# Nanobody design against a 4Fe-4S Mo/W bis-MGD-type domain-containing protein from Eggerthellaceae

Target sequence: MASVRHFTCVSCPIGCELDVAVDDEGAVASVAGNTCKRGITYAIDEVTDPKRVLTSLVRVDGRTMPASVRSASAVPKALIPDCIEALRSVDIMPPVRIGDVVLANVCGTGVDVIATRNMD

Starting nanobody (both chains are numbered sequentially): QVQLQESGGGLVQAGGSLRLSCAASGRTLSDYTMGWFRQAPGKEREFVAAINWRNGNTKYVDSVKGRFTISRDNSKNTVYLEMNSLKPEDTAVYYCGATRSLYVGVVREDNYNYWGQGTQVTVSS

Modelled complex:
């Protein structure tokens, strides 16, 4: 059964409202509502490979408080559980500064995990 | 950009010692982890040791624990791998790598963005 998904395109300031037809195998069959070709690319990516920013905590040696972390950019949503599991084994040492890369290229995504708090 | 140059490889008898150096240039390495990898003929590049520049934390593969020591010299922007009690199975091309990471458990080749050219270590029986 084909379905229609609705998105707001974030590829440009126009913010087109997109209607995306998705076939039974999860592939994009059509895209409507786009003003430019970037809207088509956006719709395909959102349907076939949705991405989200990951947030989590990592252990800091000698402290009871963990360090908060996030992915530097969005990672494939399907890989987030694997990325969180990889972060469970991470143990870092202070000092920690906001923006420090805690783990590079998490789960082969090409995306780094960075600290979001300072810990002296 | 970070540029890396290994040196100190050579031919040594089993039980002998070598000290490898990896000179880094281009940028300050304070938020980097430096790693040594090795590649024997017909094998994949495998992790040996890593050190985080800022905090000095280290990690070693089990087969080299107690025999190899990784260290750093801030004044020379250089990482060392001191290899003792060498065995024929340590024979490989040794590569220095660098990655921006606070965690030293970066044991995969694809964790690293910068690589040197490699230096040959040959351990004869």
């Amino acid at each position: 059964m084909a379905s229609v998904r609705h998105f707001t395109c974030v590829s440009c300031p126009i913010g087109c409202e997109l209607d995306v037809a998705v076939d039974d195998e999860g592939a994009v069959a059509s895209v409507a509502g786009n003003t430019c070709k970037r809207g088509i690319t956006y719709a395909i990516d959102e349907v076939t490979d949705p991405k989200r920013v990951l947030t989590s905590l990592v252990r800091v040696d000698g402290r009871t408080m963990p360090a908060s972390v996030r992915s530097a950019s969005a990672v494939p949503k399907a890989l987030i559980p694997d990325c969180i599991e990889a972060l469970r084994s991470v143990d870092i040492m202070p000092p920690v500064r906001i923006g420090d890369v805690v783990l590079a290229n998490v789960c082969g995504t090409g995306v780094d995990v960075i600290a979001t708090r300072n810990m002296d | 950009q970070v540029q890396l140059q290994e040196s100190g490889g050579g031919l040594v008898q089993a039980g002998g010692s070598l000290r490898l150096s990896c000179a880094a240039s281009g940028r300050t390495l304070s938020d980097y982890t430096m790693g040594w990898f090795r590649q024997a003929p017909g094998k994949e590049r495998e992790f040996v040791a890593a050190i985080n520049w800022r905090n000095g934390n280290t990690k070693y593969v089990d087969s080299v624990k107690g025999r190899f020591t990784i260290s750093r010299d801030n004044s020379k922007n250089t990482v060392y791998l001191e290899m003792n009690s060498l065995k024929p199975e340590d024979t490989a091309v040794y590569y220095c790598g660098a990655t921006r990471s606070l965690y030293v458990g970066v044991v995969r080749e694809d964790n690293y963005n910068y690589w040197g050219q490699g230096t040959q270590v040959t351990v004869s029986s």

All structures and changes in binding described here come from computation, not experiment.

## Round 1

How do the binder replacements N57K in CDR2 and Y103R in CDR3 compare with the starting design, the first reference?

Result: The variant ranks far lower and has no reliable pose. In the reference, Asn57 rests against target Met93, while Tyr103 contacts target Val90 and Leu103 and shares a backbone hydrogen bond with Val102. Positive charges probably suit this nonpolar surface poorly.

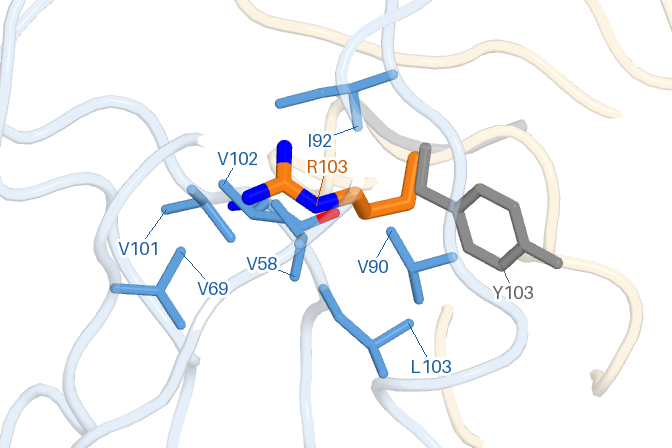
Y103R near target Val90 and Leu103, with the old side chain gray, the new one orange and target residues blue. Throughout, dashed lines are the polar contacts of just the one model drawn; a bond that most other predictions lack is treated as absent in the text.

## Round 2

What happens with S101R and Y103F in CDR3?

Result: This pair ranks far lower, and its placement is uncertain. Ser101 normally hydrogen-bonds to the backbone of target Val102, where arginine may be too bulky. Phenylalanine keeps Tyr103's ring but lacks its hydroxyl. Either replacement could be responsible.

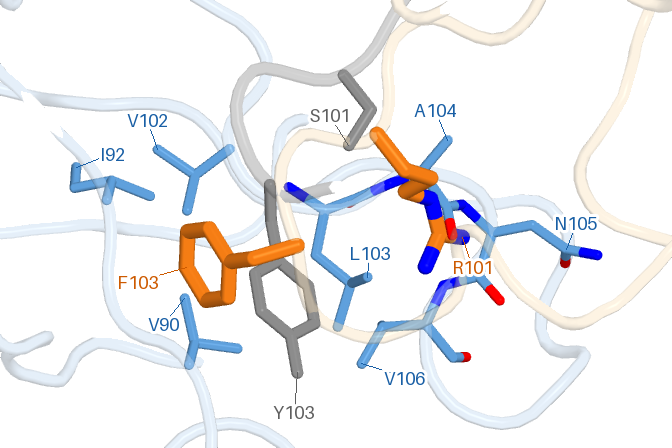
S101R and Y103F near target Val90, Val102 and Leu103.

## Round 3

How does V106E, an added negative charge in CDR3, fare?

Result: It ranks higher and becomes the reference. Valine and glutamate both merely graze target Leu103, so the benefit may be indirect. Binder Asn55 gains a hydrogen bond to the backbone of target Met93, and binder Asn111 gains one to target Asn105, which loses its bond to binder Asp110.

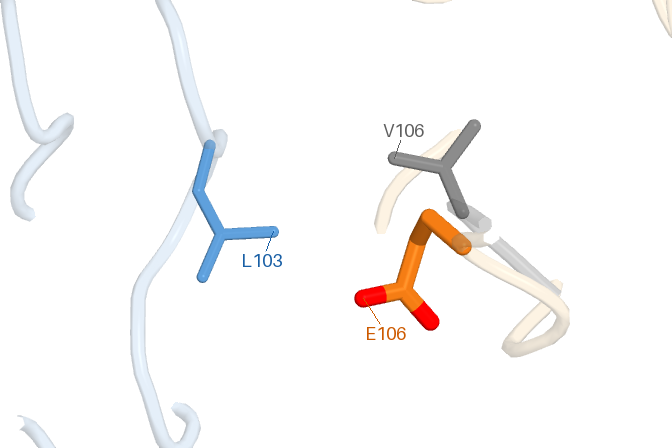
V106E beside target Leu103.

## Round 4

What follows from R100N and N111E in CDR3?

Result: The design ranks lower. Position 100 touches the target only lightly either way. Glu111 rests on target Ala104 but loses Asn111's hydrogen bonds to Ala104 and Asn105, and binder Asn55 loses its bond to target Met93. New contacts from binder Arg108 and Asp110 apparently do not compensate.

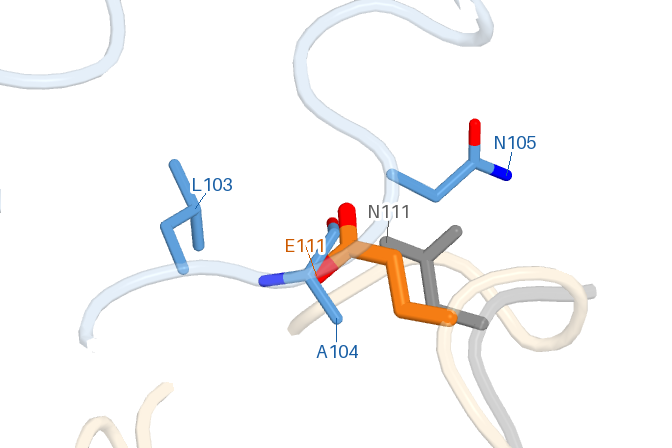
N111E near target Ala104 and Asn105.

## Round 5

Where do S101V and D110N leave the design?

Result: It ranks lower, and the binder adopts a different pose. Val101 lies against target Val90, giving up serine's hydrogen bond to target Val102. Asn110 brushes target Ser89 and Asp91, whereas Asp110 has no stable contact. Losing the serine hydroxyl may loosen the loop's anchoring.

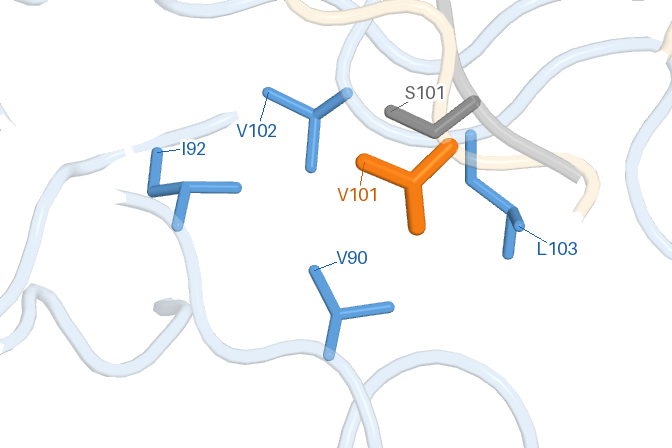
S101V near target Val90 and Val102.

## Round 6

What is the effect of two larger, nonpolar side chains, N57F and S101L?

Result: The variant ranks far lower, with no dependable pose. Phenylalanine might crowd target Met93, which Asn57 touches, and leucine's side chain cannot supply Ser101's hydrogen bond to target Val102.

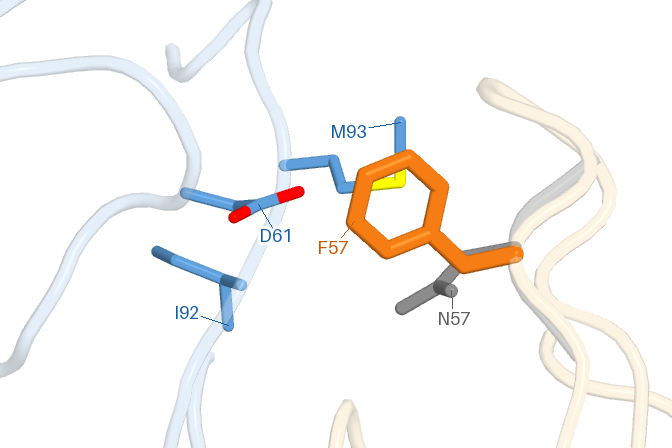
N57F near target Ile92 and Met93.

## Round 7

How does N55I in CDR2 perform?

Result: It ranks far lower, and no convincing complex emerges. Asn55 both touches target Met93 and hydrogen-bonds to its backbone. Isoleucine's side chain cannot make that bond, which may matter in this sequence context.

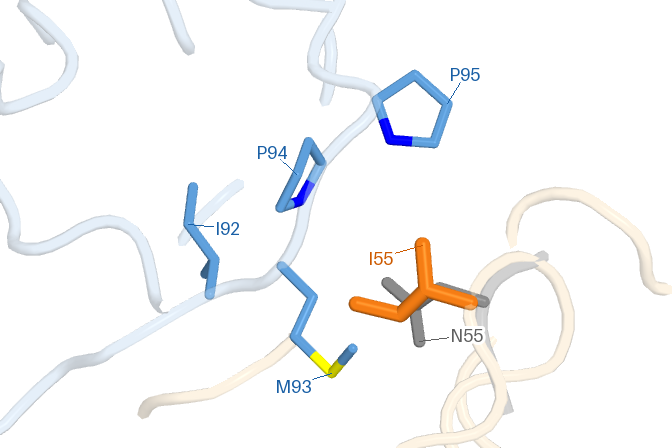
N55I near target Met93, Pro94 and Pro95.

## Round 8

What about N55I together with L102I in CDR3?

Result: The pair ranks higher and is the new reference. Ile55 only skims target Met93, Pro94 and Pro95. Ile102 loses leucine's contact with target Val96 but keeps Ile92, Asp100 and the backbone hydrogen bond with Val101. Binder Tyr103 adds contacts with target Asp91 and Ile92, and binder Arg100 forms a salt bridge with target Asp112.

Since N55I alone ranks far lower, L102I makes the difference in this background. Isoleucine branches close to the backbone and may favor an extended CDR3 conformation that pairs with the target chain.

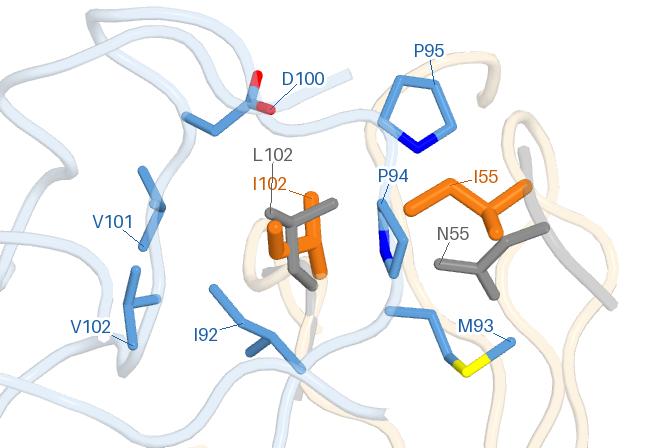
N55I and L102I near target Ile92, Met93 and Val101.

## Round 9

How do R54K in CDR2 and N111Y in CDR3 compare?

Result: Together they rank far lower and leave the pose unresolved. Arg54 forms a salt bridge with target Asp100, and lysine keeps the charge with less reach. Tyrosine may be too large where Asn111 hydrogen-bonds to the backbone of target Ala104 and Asn105.

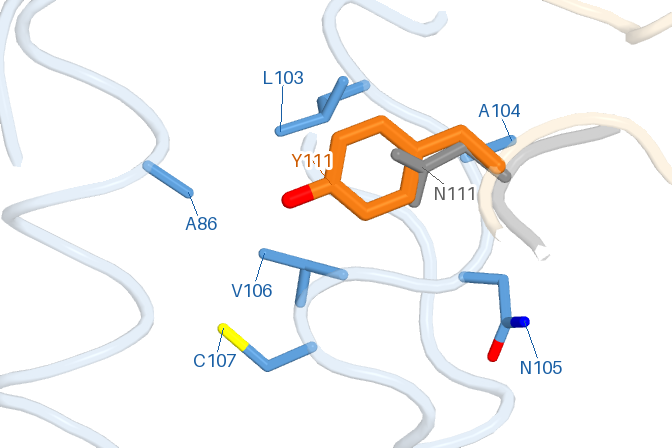
N111Y near target Ala104 and Asn105.

## Round 10

What do R108H and N113V in CDR3 do?

Result: The variant ranks higher and takes over as the reference. Neither position holds a stable target contact before or after. Binder Asp110 and Asn111 even lose hydrogen bonds to target Asn105 and Ala104, respectively, so the contacts do not explain the gain.

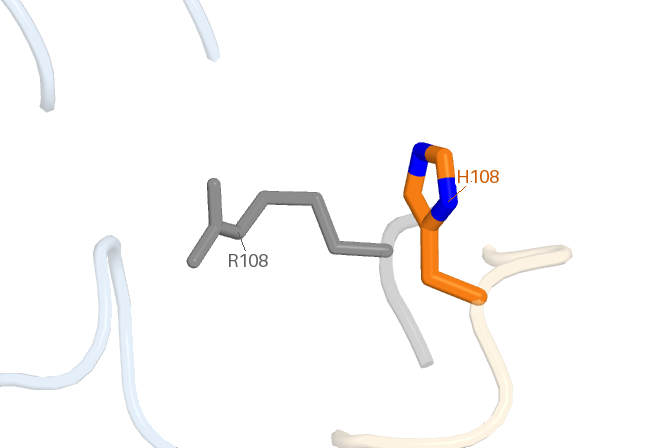
R108H, with no target residue close enough to draw.

## Round 11

What comes of I102Y and Y103V?

Result: The design ranks far lower and cannot be placed reliably. Ile102 fits against target Ile92 and Asp100, where a ring may be too large. Valine is probably too short to replace Tyr103, which spans target Val90, Asp91, Ile92 and Leu103 and hydrogen-bonds to the Ser89 backbone.

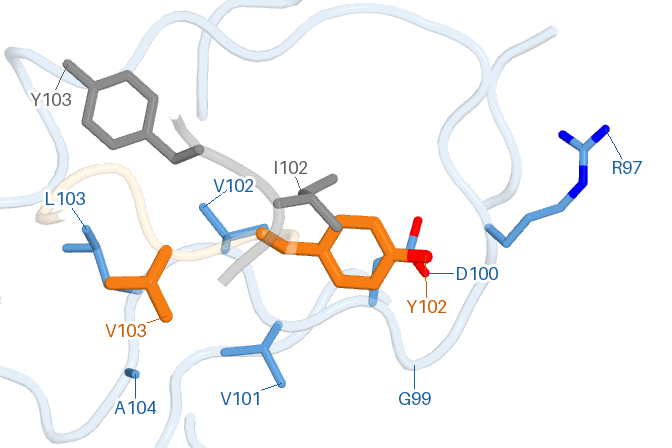
I102Y and Y103V near target Asp100, Val101 and Leu103.

## Round 12

How does I102Y fare alongside R100L?

Result: This combination ranks far lower, with no trustworthy pose. Arg100 contacts target Val101 and Ala104 and makes a salt bridge with target Asp112, which leucine cannot form. Tyr102 may again fit poorly, though its effect is not isolated.

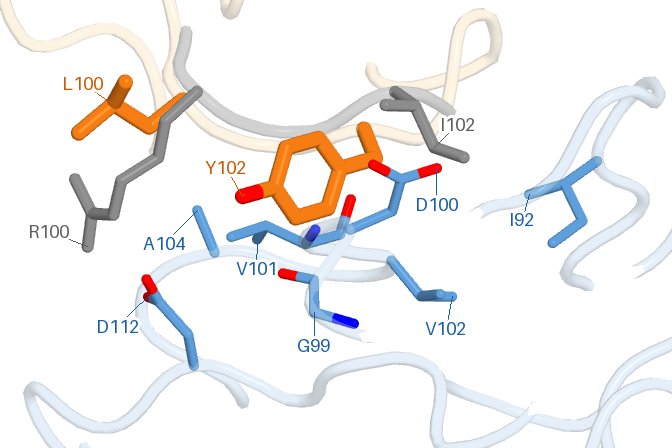
R100L and I102Y near target Ile92, Val101 and Asp112.

## Round 13

What happens with T28I in CDR1 and E106L in CDR3?

Result: Ranking higher, this variant becomes the reference. Position 28 makes no lasting contact, and Leu106, like glutamate, just grazes target Leu103, so any effect is probably indirect. Binder Asp31 now touches target Asp100 and hydrogen-bonds to the Val101 backbone, while binder Ile102 reaches target Val96. Binder Arg100 loses its salt bridge, which therefore seems dispensable.

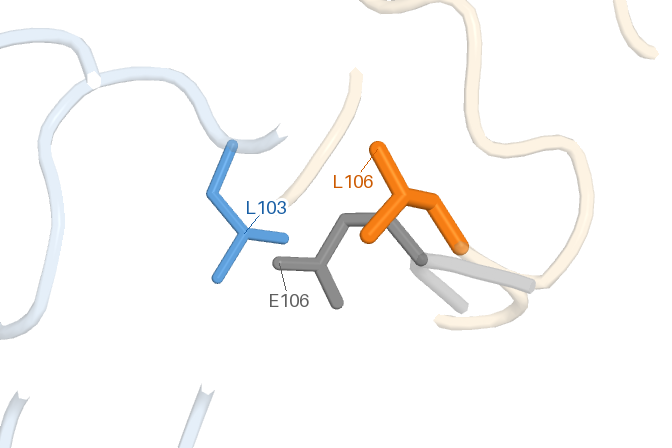
E106L beside target Leu103.

## Round 14

How do R100H and Y103V perform?

Result: They rank far lower, and the pose is uncertain. Histidine may not reproduce Arg100's contact with target Val101. Valine lacks the ring and hydroxyl of Tyr103, which engages target Ser89 through Ile92.

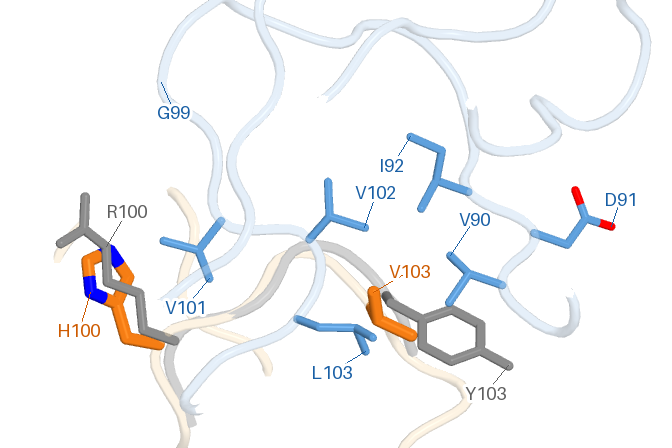
R100H and Y103V near target Val90, Ile92 and Val101.

## Round 15

What is the effect of I55M in CDR2?

Result: It ranks far lower. Ile55 rests on target Met93, whereas the longer methionine lies against Pro94 and Pro95, and binder Ile102 loses target Val96. Nonpolar character alone seems insufficient here, and shape probably matters.

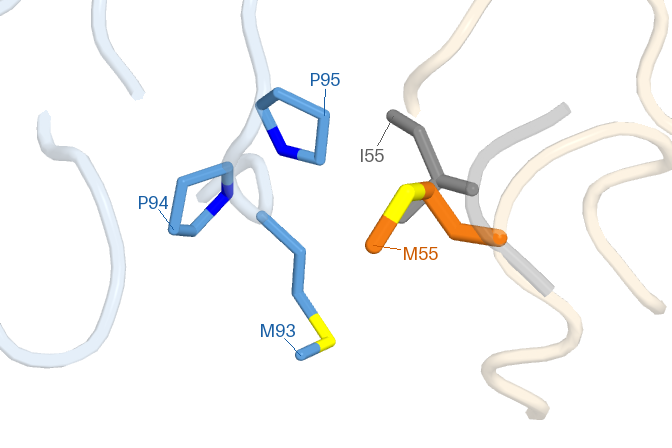
I55M near target Met93, Pro94 and Pro95.

## Round 16

Where do D31E in CDR1 and S101G in CDR3 place the design?

Result: The pair ranks far lower. Glu31 loses Asp31's contact with target Asp100 and its hydrogen bond to target Val101. Gly101 loses serine's bond to target Val102 and only brushes Val101. Binder Arg100 regains its salt bridge, but this and the relief of like charges near target Asp100 apparently cannot offset the losses.

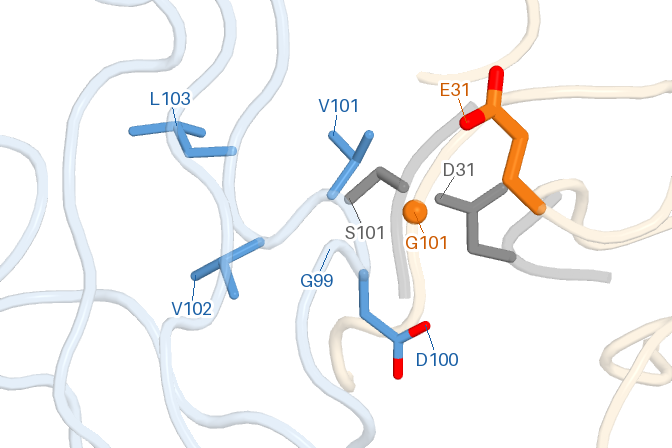
D31E and S101G near target Asp100, Val101 and Val102.

## Round 17

How does N57W in CDR2 compare?

Result: It ranks far lower, without a credible pose. Asn57 sits against target Met93, and tryptophan is probably too large there. Lysine and phenylalanine, each tried with another replacement, fit the same explanation.

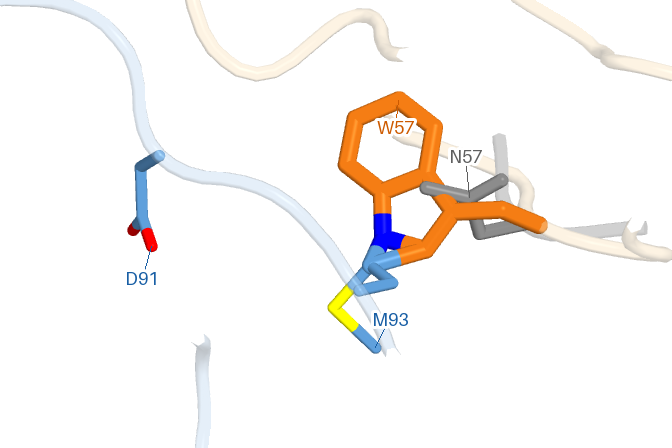
N57W near target Asp91 and Met93.

## What this target wants

The best design, from round 13, carries T28I, N55I, L102I, V106L, R108H and N113V. It ranks far higher than the start, and its interface is predicted with confidence.

Final sequence: QVQLQESGGGLVQAGGSLRLSCAASGRILSDYTMGWFRQAPGKEREFVAAINWRIGNTKYVDSVKGRFTISRDNSKNTVYLEMNSLKPEDTAVYYCGATRSIYVGLVHEDNYVYWGQGTQVTVSS

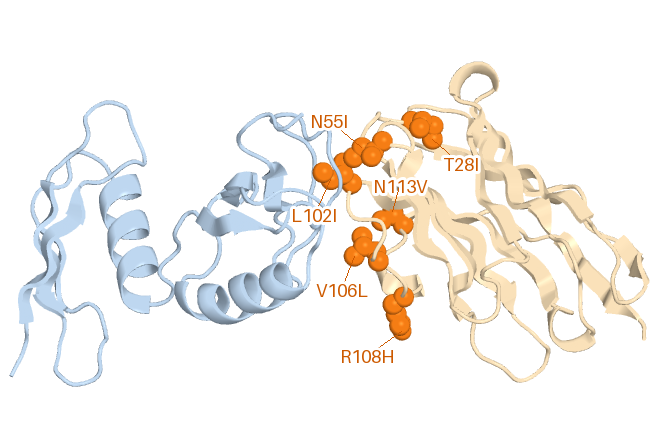
The final complex, with the target pale blue, the binder pale orange and side chains that differ from the start as orange spheres.

The predictions favor a CDR3 that runs along the target backbone at Val101 and Val102. Binder Ser101 supplies a small hydrogen-bonding side chain, and Ile102 a branched, nonpolar one against target Ile92, Val96 and Val102. Tyr103 covers target Val90 through Ile92 and hydrogen-bonds to Ser89, while binder Arg100 rests on target Val101.

Around this core, binder Asp31 hydrogen-bonds to target Val101, and binder Arg54 offers a long, positive side chain to target Asp100 while bonding to the Pro95 backbone. Target Met93 is best met by modestly sized binder residues: Asn57, and Ile55 when Ile102 is present.

The predictions disfavor methionine at binder position 55 and bulk at 57. Variants replacing Ser101 or Tyr103, or placing tyrosine at 102, also all rank lower, though that evidence comes from paired replacements. Binder positions 28, 106, 108 and 113 make little or no contact and leave more room for change.